The target is an FHA domain-containing protein from Gammaproteobacteria, possibly just one domain of it: MAEGSLCPILELRCQGKVLGRYSLEPFHSLSIGRDPGNPIVVNDPAISRHHAEIFTLSTQRRDVVIKDLGSTNGTRVRGQRIERQILEIGDVIQLGSHELVLVRS

The starting binder is a nanobody of 121 residues: EVQLVESGGGLVQPGGSLRLSCAASGSISSIILSAWYRQAPGKGRELVAGIFKDGIIGYADSVKGRFTISRDNAKNTLYLQMNSLRPEDTAVYYCAFLITYRGSGRQRKYWGQGTLVTVSS

Here is the predicted structure of the unmutated complex.
Amino acid sequence: MAEGSLCPILELRCQGKVLGRYSLEPFHSLSIGRDPGNPIVVNDPAISRHHAEIFTLSTQRRDVVIKDLGSTNGTRVRGQRIERQILEIGDVIQLGSHELVLVRS
Amino acid sequence: EVQLVESGGGLVQPGGSLRLSCAASGSISSIILSAWYRQAPGKGRELVAGIFKDGIIGYADSVKGRFTISRDNAKNTLYLQMNSLRPEDTAVYYCAFLITYRGSGRQRKYWGQGTLVTVSS
Repeated sequence: MAEGSLCPILELRCQGKVLGRYSLEPFHSLSIGRDPGNPIVVNDPAISRHHAEIFTLSTQRRDVVIKDLGSTNGTRVRGQRIERQILEIGDVIQLGSHELVLVRS
Repeated sequence: EVQLVESGGGLVQPGGSLRLSCAASGSISSIILSAWYRQAPGKGRELVAGIFKDGIIGYADSVKGRFTISRDNAKNTLYLQMNSLRPEDTAVYYCAFLITYRGSGRQRKYWGQGTLVTVSS
């Protein structure tokens, strides 16, 4: 992996409090939703059971993609409802009253 | 079990073209991601291009406009058309498939053995 010592992570936050941290593995995906079977569980009434999915091709810039899975309320990045979005460090994914933030570990 | 076999590498002059192929065989279920990576001497493995299962394609900035990734789903074959090759494209190129199996939710990563591309006069 090109950037193993500084692999990005996702931080799940609510009202500024970090509720969880999720490592991004190269060539891997993590689904997001209210369903307890998701690797990233967001317990929020505004969030679909199978809401979105993050695909990581590598840990380098522009290789992490979020995709909305046909959610009821949509997925927002940088204030915009998206179907698909390349994520960069610092991007905030809006998930009801929660946020997923892509940060360096 | 899935086996990936790359072909199409070789020696080519700067400005030339090569087409890489990656044939997948075995117990292929749902392909989530398929991609080409490369590793130059002394460097880490880096993404070149990838295709998500819904057909969205991503390219590394260094190859955008010069390389084209494509997939033949009927043959389970992934391709990389490399045009306008430069010496910095010299690397071992690896194909990779990320596959899920119905019912388990587990993902498995499969890598080929690699095919060498050398761009030199």

The site lies mainly on the target's strands (F27, H28, S29, E53, F55, V65, K67, R84, I86), with loops contributing E25, P26, L57, R62 and D63. Numbering runs sequentially along each chain, not by an antibody scheme. All structures and binding effects described here come from computation, and none from experiment.

At the outset, the binder's L33, A35, Y37, A96, L98 and K109 surround the target's F27, while its L33, L47 and F52 meet the target's L57. The binder's D54 forms salt bridges with the target's K67 and R84. Each step mutates the best design so far and is compared with it.

The binder's L33, in CDR1, lies against the target's F27, F55 and L57. What happens with L33->S?

Result: The design ranks lower and is set aside. No reliable bound arrangement emerges, so its contacts cannot be read. A small, polar serine probably cannot fill the space that leucine occupies among these hydrophobic side chains.

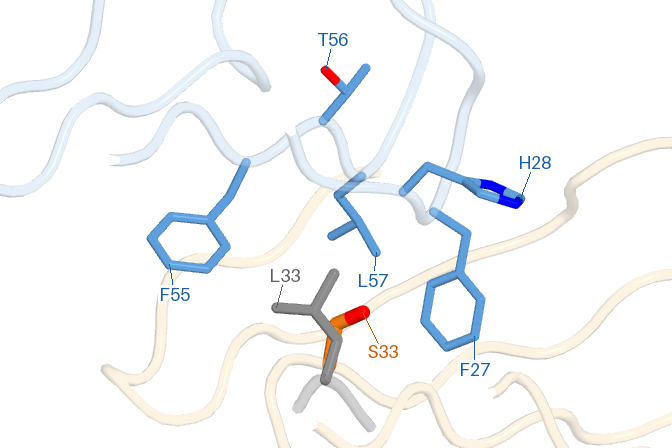
L33->S near the target's F27, F55 and L57, with the old side chain in gray, the new one in orange and target residues in blue. The close-ups each come from a single predicted structure, whose polar contacts are dashed; a bond that most other predictions lack is treated as absent in the text.

In CDR2, the binder's G58 has no side chain and no steady contact with the target. What does G58->K do?

Result: The mutation is predicted to be advantageous and is carried forward. The lysine lies along the target's L57, hydrogen-bonds to the backbone of R62 and forms a salt bridge with D63. Its hydrocarbon stem and charged tip each find a suitable partner, which likely outweighs the loosening of the binder's I32 from the target's F55.

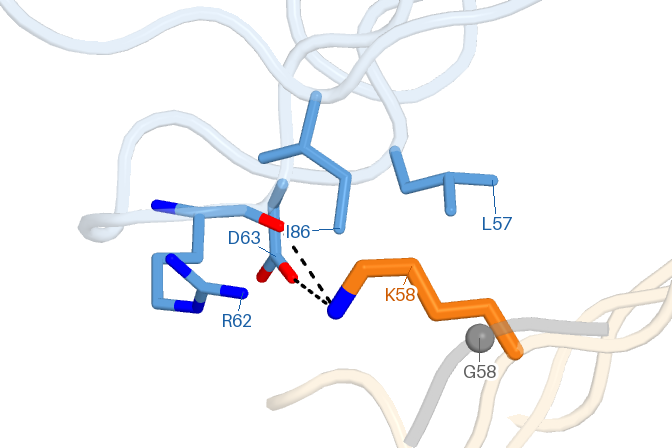
G58->K with the target's L57, R62, D63 and I86.

Also in CDR2, the binder's F52 rests on the target's F55, L57 and V65. How does F52->R fare?

Result: It ranks far lower and is dropped. The arginine touches the target's F27 and F55 and forms a salt bridge with E53, but sits near the like charge of K67. The binder shifts, and its L33 and Y37 lose their hold on the target's L57. The new charge pair apparently cannot repay that disruption.

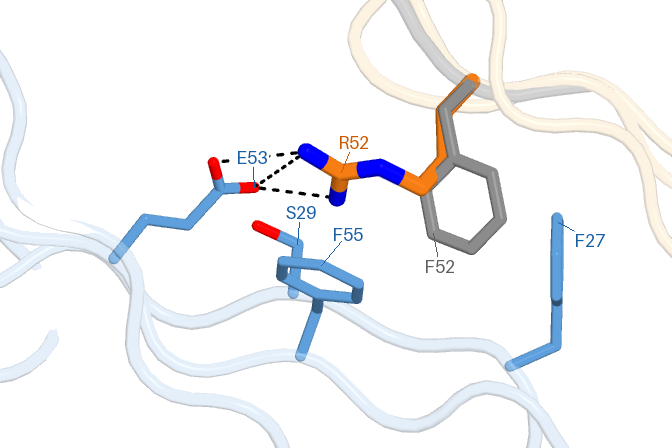
F52->R with the target's F27, S29, E53 and F55, the old binder laid onto the new pose.

The binder's L33 now touches the target's F27 and L57. What about its isomer, through L33->I?

Result: The prediction is a severely damaging change, so leucine stays. Isoleucine touches the target's F27, F55 and L57, and those contacts do not explain the drop. Branching next to the backbone may suit this position poorly, suggesting that shape matters as well as hydrophobicity.

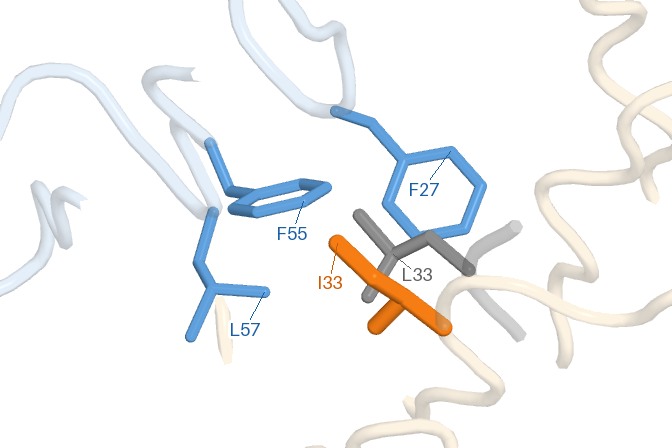
L33->I with the target's F27, F55 and L57.

The binder's G50, in CDR2, makes no lasting contact with the target. What comes of adding a methyl group with G50->A?

Result: This design ranks higher and becomes the best design so far. The alanine reaches the target's L57. It plausibly fills a small gap beside that leucine, and may also steady the binder's backbone.

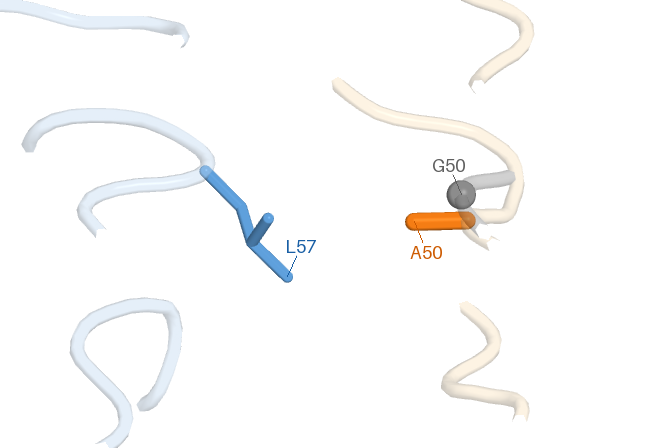
G50->A with the target's L57.

The binder's I56, in CDR2, leans against the target's R84. How does I56->F compare?

Result: Phenylalanine is predicted to be advantageous, and it joins K58 and A50 in the best design so far. Its partner is still the target's R84, while the binder's F52 loses a contact with the target's K67. An aromatic face can lie against arginine's flat, positive end, which may account for the gain.

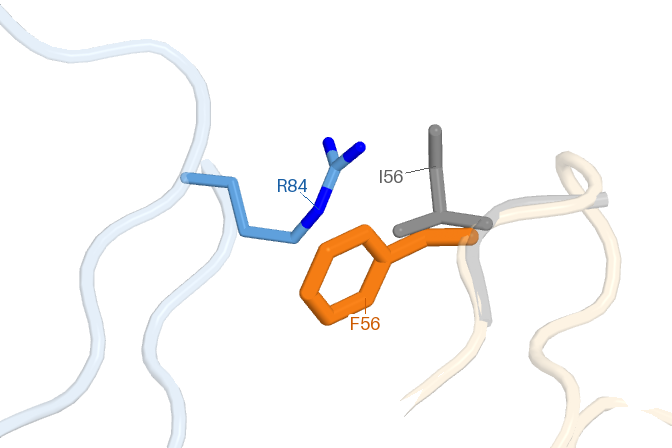
I56->F with the target's R84.

In CDR3, the binder's S104 has no regular partner on the target. Does S104->T make a difference?

Result: The rank is essentially unchanged, and serine stays. Threonine finds no partner either, so its extra methyl group presumably has nothing to act on.

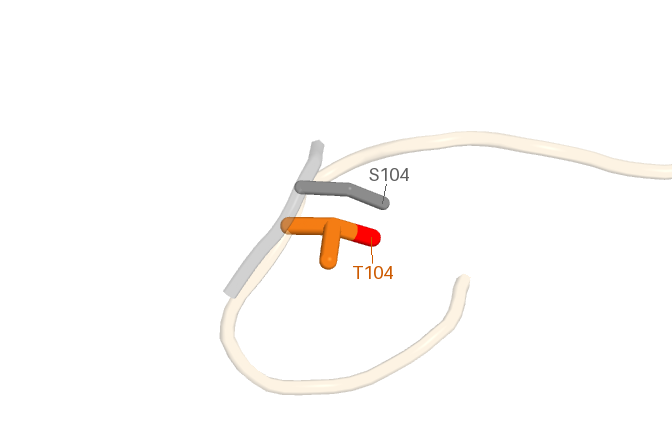
S104->T, with no target residue near enough to be drawn.

The binder's own S29, in CDR1, also lacks a steady target contact. What follows from S29->P?

Result: Proline is predicted to be tolerated, but is not adopted. It too stays clear of the target, and the loop seems to accept its restricted backbone without benefiting.

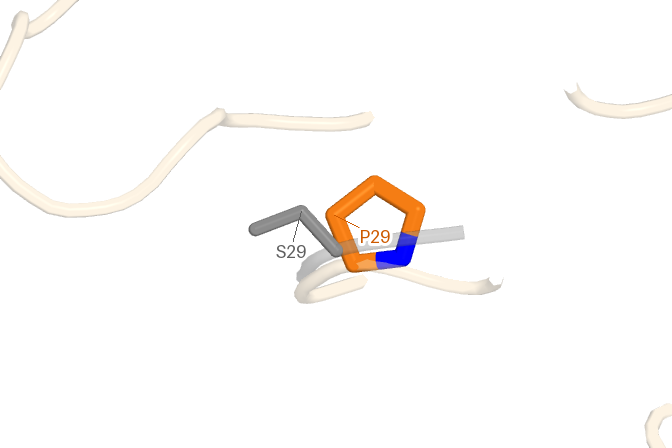
The binder's S29->P, with no target residue within drawing range.

Return to the binder's F52, set against the target's F55, L57 and V65. What does F52->H bring?

Result: The design ranks about level, so phenylalanine remains. Histidine hydrogen-bonds to the target's E53 and touches F55 and K67. The binder's L33 and F56 gain contacts with the target's F55, while its Q107, K109 and W111 each give up an interaction. These trades seem to cancel. Unlike arginine, histidine offers a compact, largely uncharged ring, which may be what this position needs.

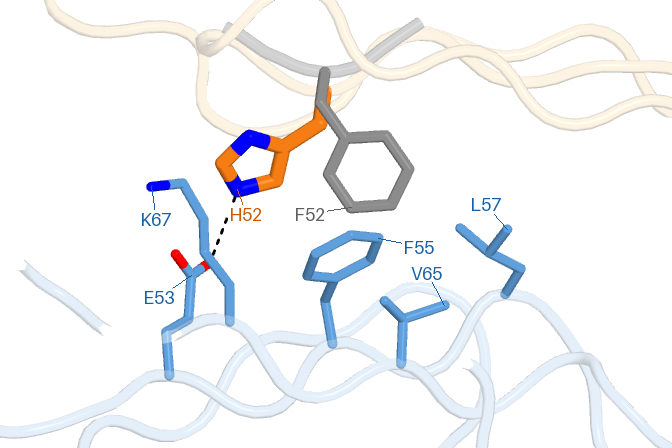
F52->H with the target's E53, F55, L57, V65 and K67.

The binder's I32, in CDR1, now only grazes the target's S29, E53 and F55. What is the effect of I32->V?

Result: A tolerated change is predicted, and it is not kept. Valine settles against the target's F55, and the binder's F56 and L98 pick up contacts. The binder's K109 swaps its hydrogen bond from the backbone of the target's P26 to H28. Either small hydrophobic residue appears adequate at this edge.

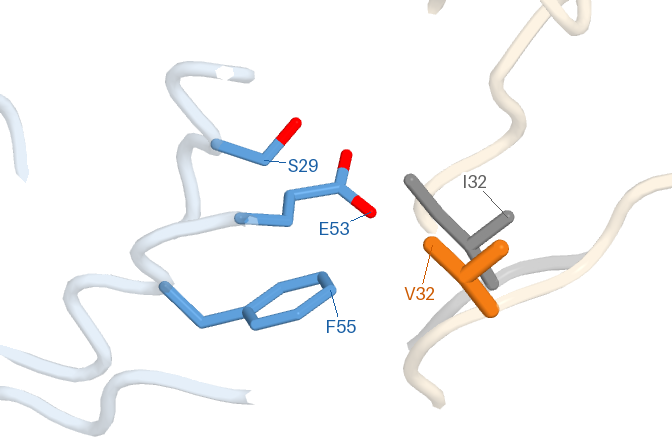
I32->V with the target's S29, E53 and F55.

The binder's A50 touches the target's L57. How does the larger, more polar residue of A50->T fare?

Result: It ranks neither higher nor lower, and alanine stays. Threonine keeps the contact with the target's L57, and the binder's L33 gains one with the target's F55. Alanine probably already supplies the useful contact here.

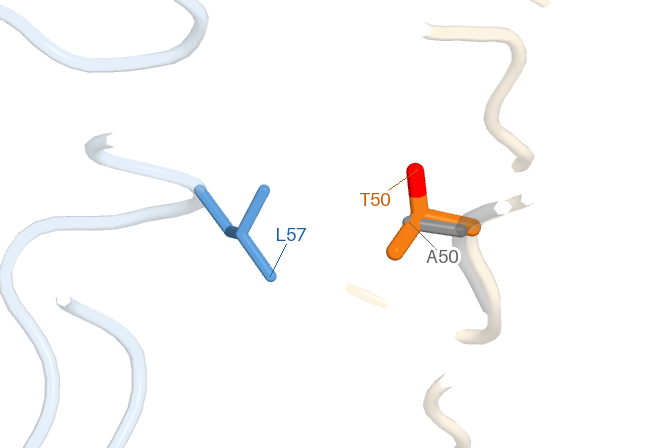
A50->T with the target's L57.

At the base of CDR3, the binder's A96 meets the target's F27. What does A96->I do there?

Result: Isoleucine is predicted to be tolerated, with no gain to carry forward. It touches the target's F27, but the binder's Y37 and W111 lose that ring, and its K109 loses a contact with the target's H28. The added bulk seems merely to displace contacts that its neighbours were making.

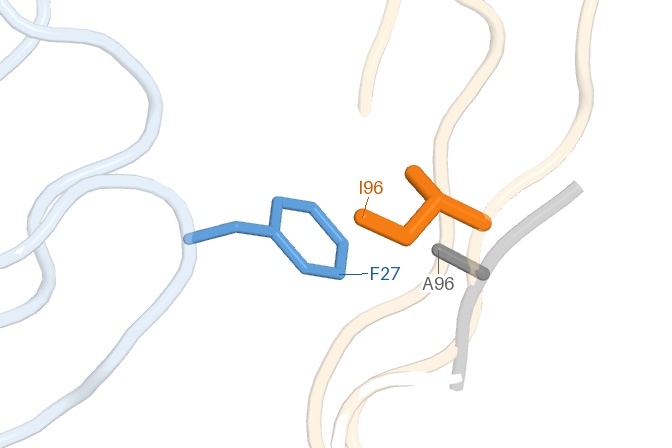
A96->I with the target's F27.

Consider the binder's A50 again, beside the target's L57. What happens with an aromatic ring, in A50->Y?

Result: The design ranks lower, and alanine is retained. Tyrosine touches the target's L57, but the binder's F52 and K58 both lose it, and its L98 moves from the target's H28 to F55. The ring probably crowds out side chains that were already well placed.

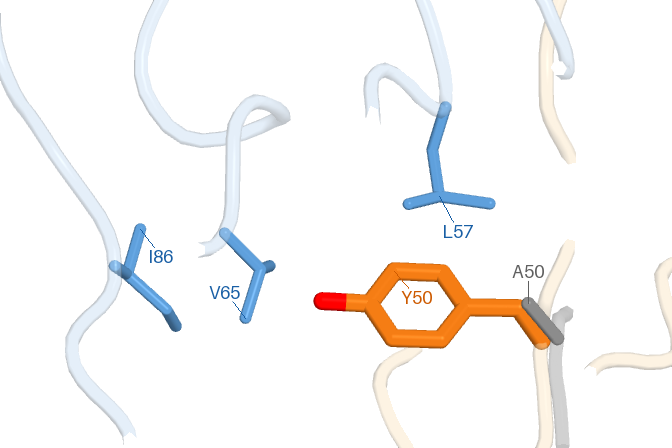
A50->Y with the target's L57, V65 and I86.

The binder's L33 still sits against the target's F27 and L57. What is the effect of L33->D?

Result: Aspartate is predicted to be highly damaging and is discarded. The complex has no dependable modelled arrangement. Burying a negative charge among hydrophobic residues is a likely cost, and with serine and isoleucine also ranking lower, the position appears particular about both chemistry and shape.

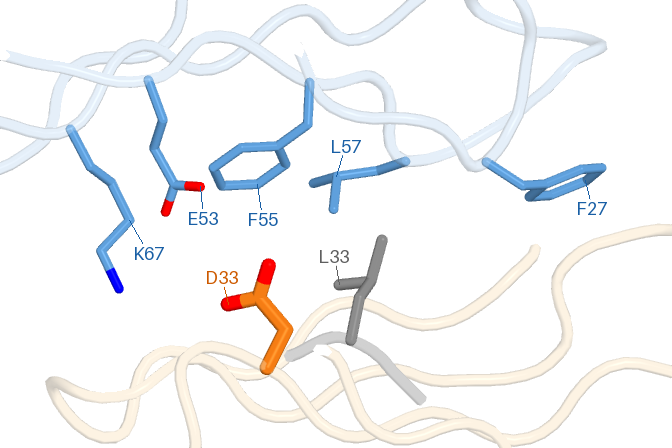
L33->D near the target's F27, E53, F55, L57 and K67.

The binder's F97, in CDR3, just brushes the target's F27. What does F97->V change?

Result: The ranking hardly moves, and phenylalanine stays. Valine is equally marginal to the target's F27, so the ring at 97 seems to add little to the interface.

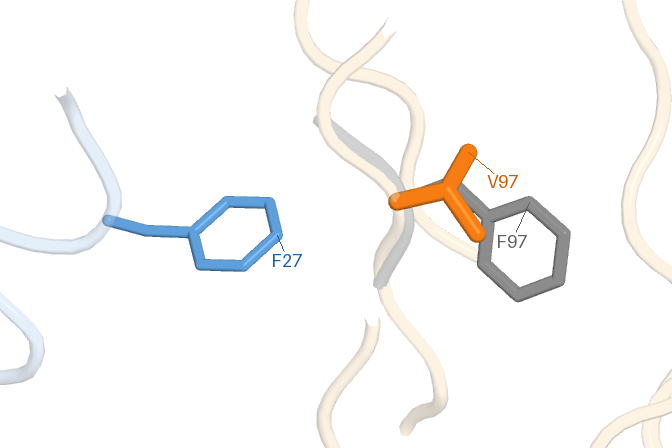
F97->V with the target's F27.

The binder's F56 lies against the target's R84. What comes of adding a hydroxyl with F56->Y?

Result: Tyrosine is predicted to be tolerated, though it does not replace phenylalanine. It keeps the contact with the target's R84 and adds no hydrogen bond. This fits the idea that the aromatic ring is what counts.

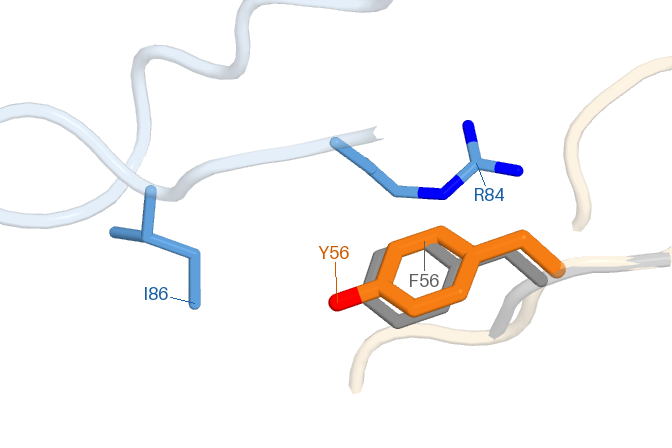
F56->Y with the target's R84 and I86.

With the binder's A50 still touching the target's L57, how does A50->L compare?

Result: The two designs rank much alike, so alanine remains. Leucine reaches both F27 and L57 on the target, while the binder's L33 gives up the target's L57 for F55. There appears to be room for a medium side chain, although it shares out the contacts without improving the fit.

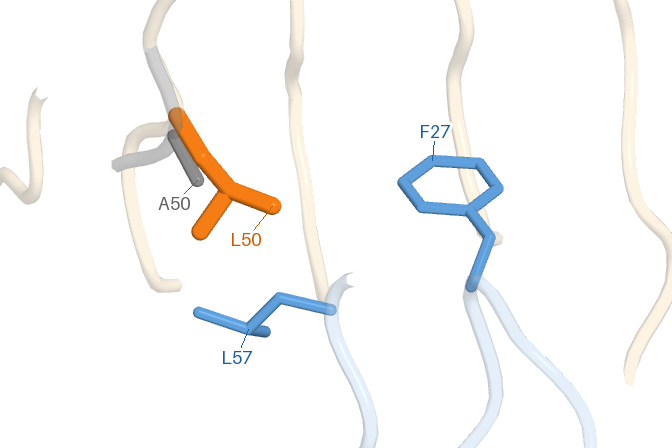
A50->L with the target's F27 and L57.

In CDR3, the binder's Q107 hydrogen-bonds to the target's H28 and S29, including the S29 backbone. What happens with Q107->L?

Result: The mutation is predicted to be neutral and is not adopted. Leucine rests against the same target residues without hydrogen bonds, and the binder's K109 loses contact with the target's H28. Water may compete for those bonds, leaving nonpolar contact an adequate substitute.

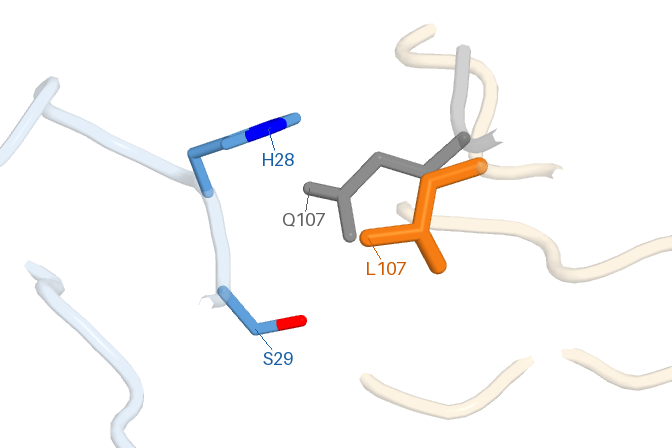
Q107->L with the target's H28 and S29.

The best design overall carries G50->A/I56->F/G58->K, all in CDR2, and ranks far higher than the start: EVQLVESGGGLVQPGGSLRLSCAASGSISSIILSAWYRQAPGKGRELVAAIFKDGFIKYADSVKGRFTISRDNAKNTLYLQMNSLRPEDTAVYYCAFLITYRGSGRQRKYWGQGTLVTVSS

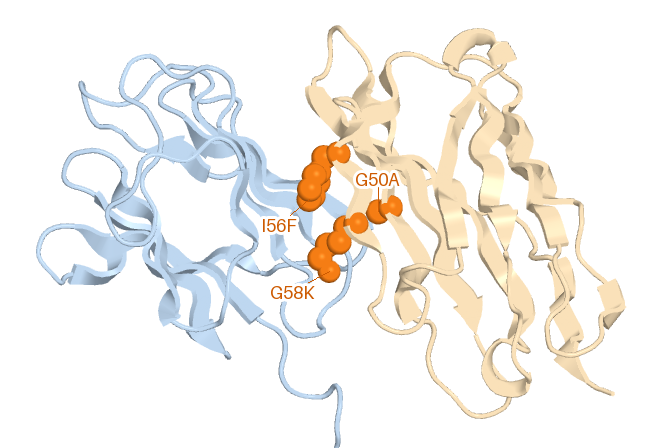
The whole final complex, with the target in pale blue, the binder in pale orange and the side chains that differ from the start as orange spheres.

What, then, does this target want from a binder? The predictions favor a close hydrophobic fit around its F27 and L57. In the confidently modelled final interface, the binder's L33, A35, Y37, A96, L98, K109 and W111 enclose the target's F27, while its L33, L47, A50, F52 and K58 meet the target's L57. Binder position 33 favors leucine over every alternative tried. Position 50 needs no more than alanine, though threonine and leucine are tolerated, and position 52 favors a compact ring, either phenylalanine or histidine.

Around this core, the predictions favor phenylalanine or tyrosine at binder position 56, against the target's R84, and lysine at 58, reaching the target's D63 and the backbone of R62. The binder's D54 pairs with the target's K67 and R84, and its K109 with the target's E25, although neither binder residue is tested by mutation. The changes tried at binder positions 29, 32, 96, 97, 104 and 107 make little predicted difference.

The predictions argue against serine, aspartate or even isoleucine at binder position 33, against arginine at 52, and against either a bare glycine or a bulky tyrosine at 50. They favor filling vacant space while leaving the existing contacts with the target's F27 and L57 in place.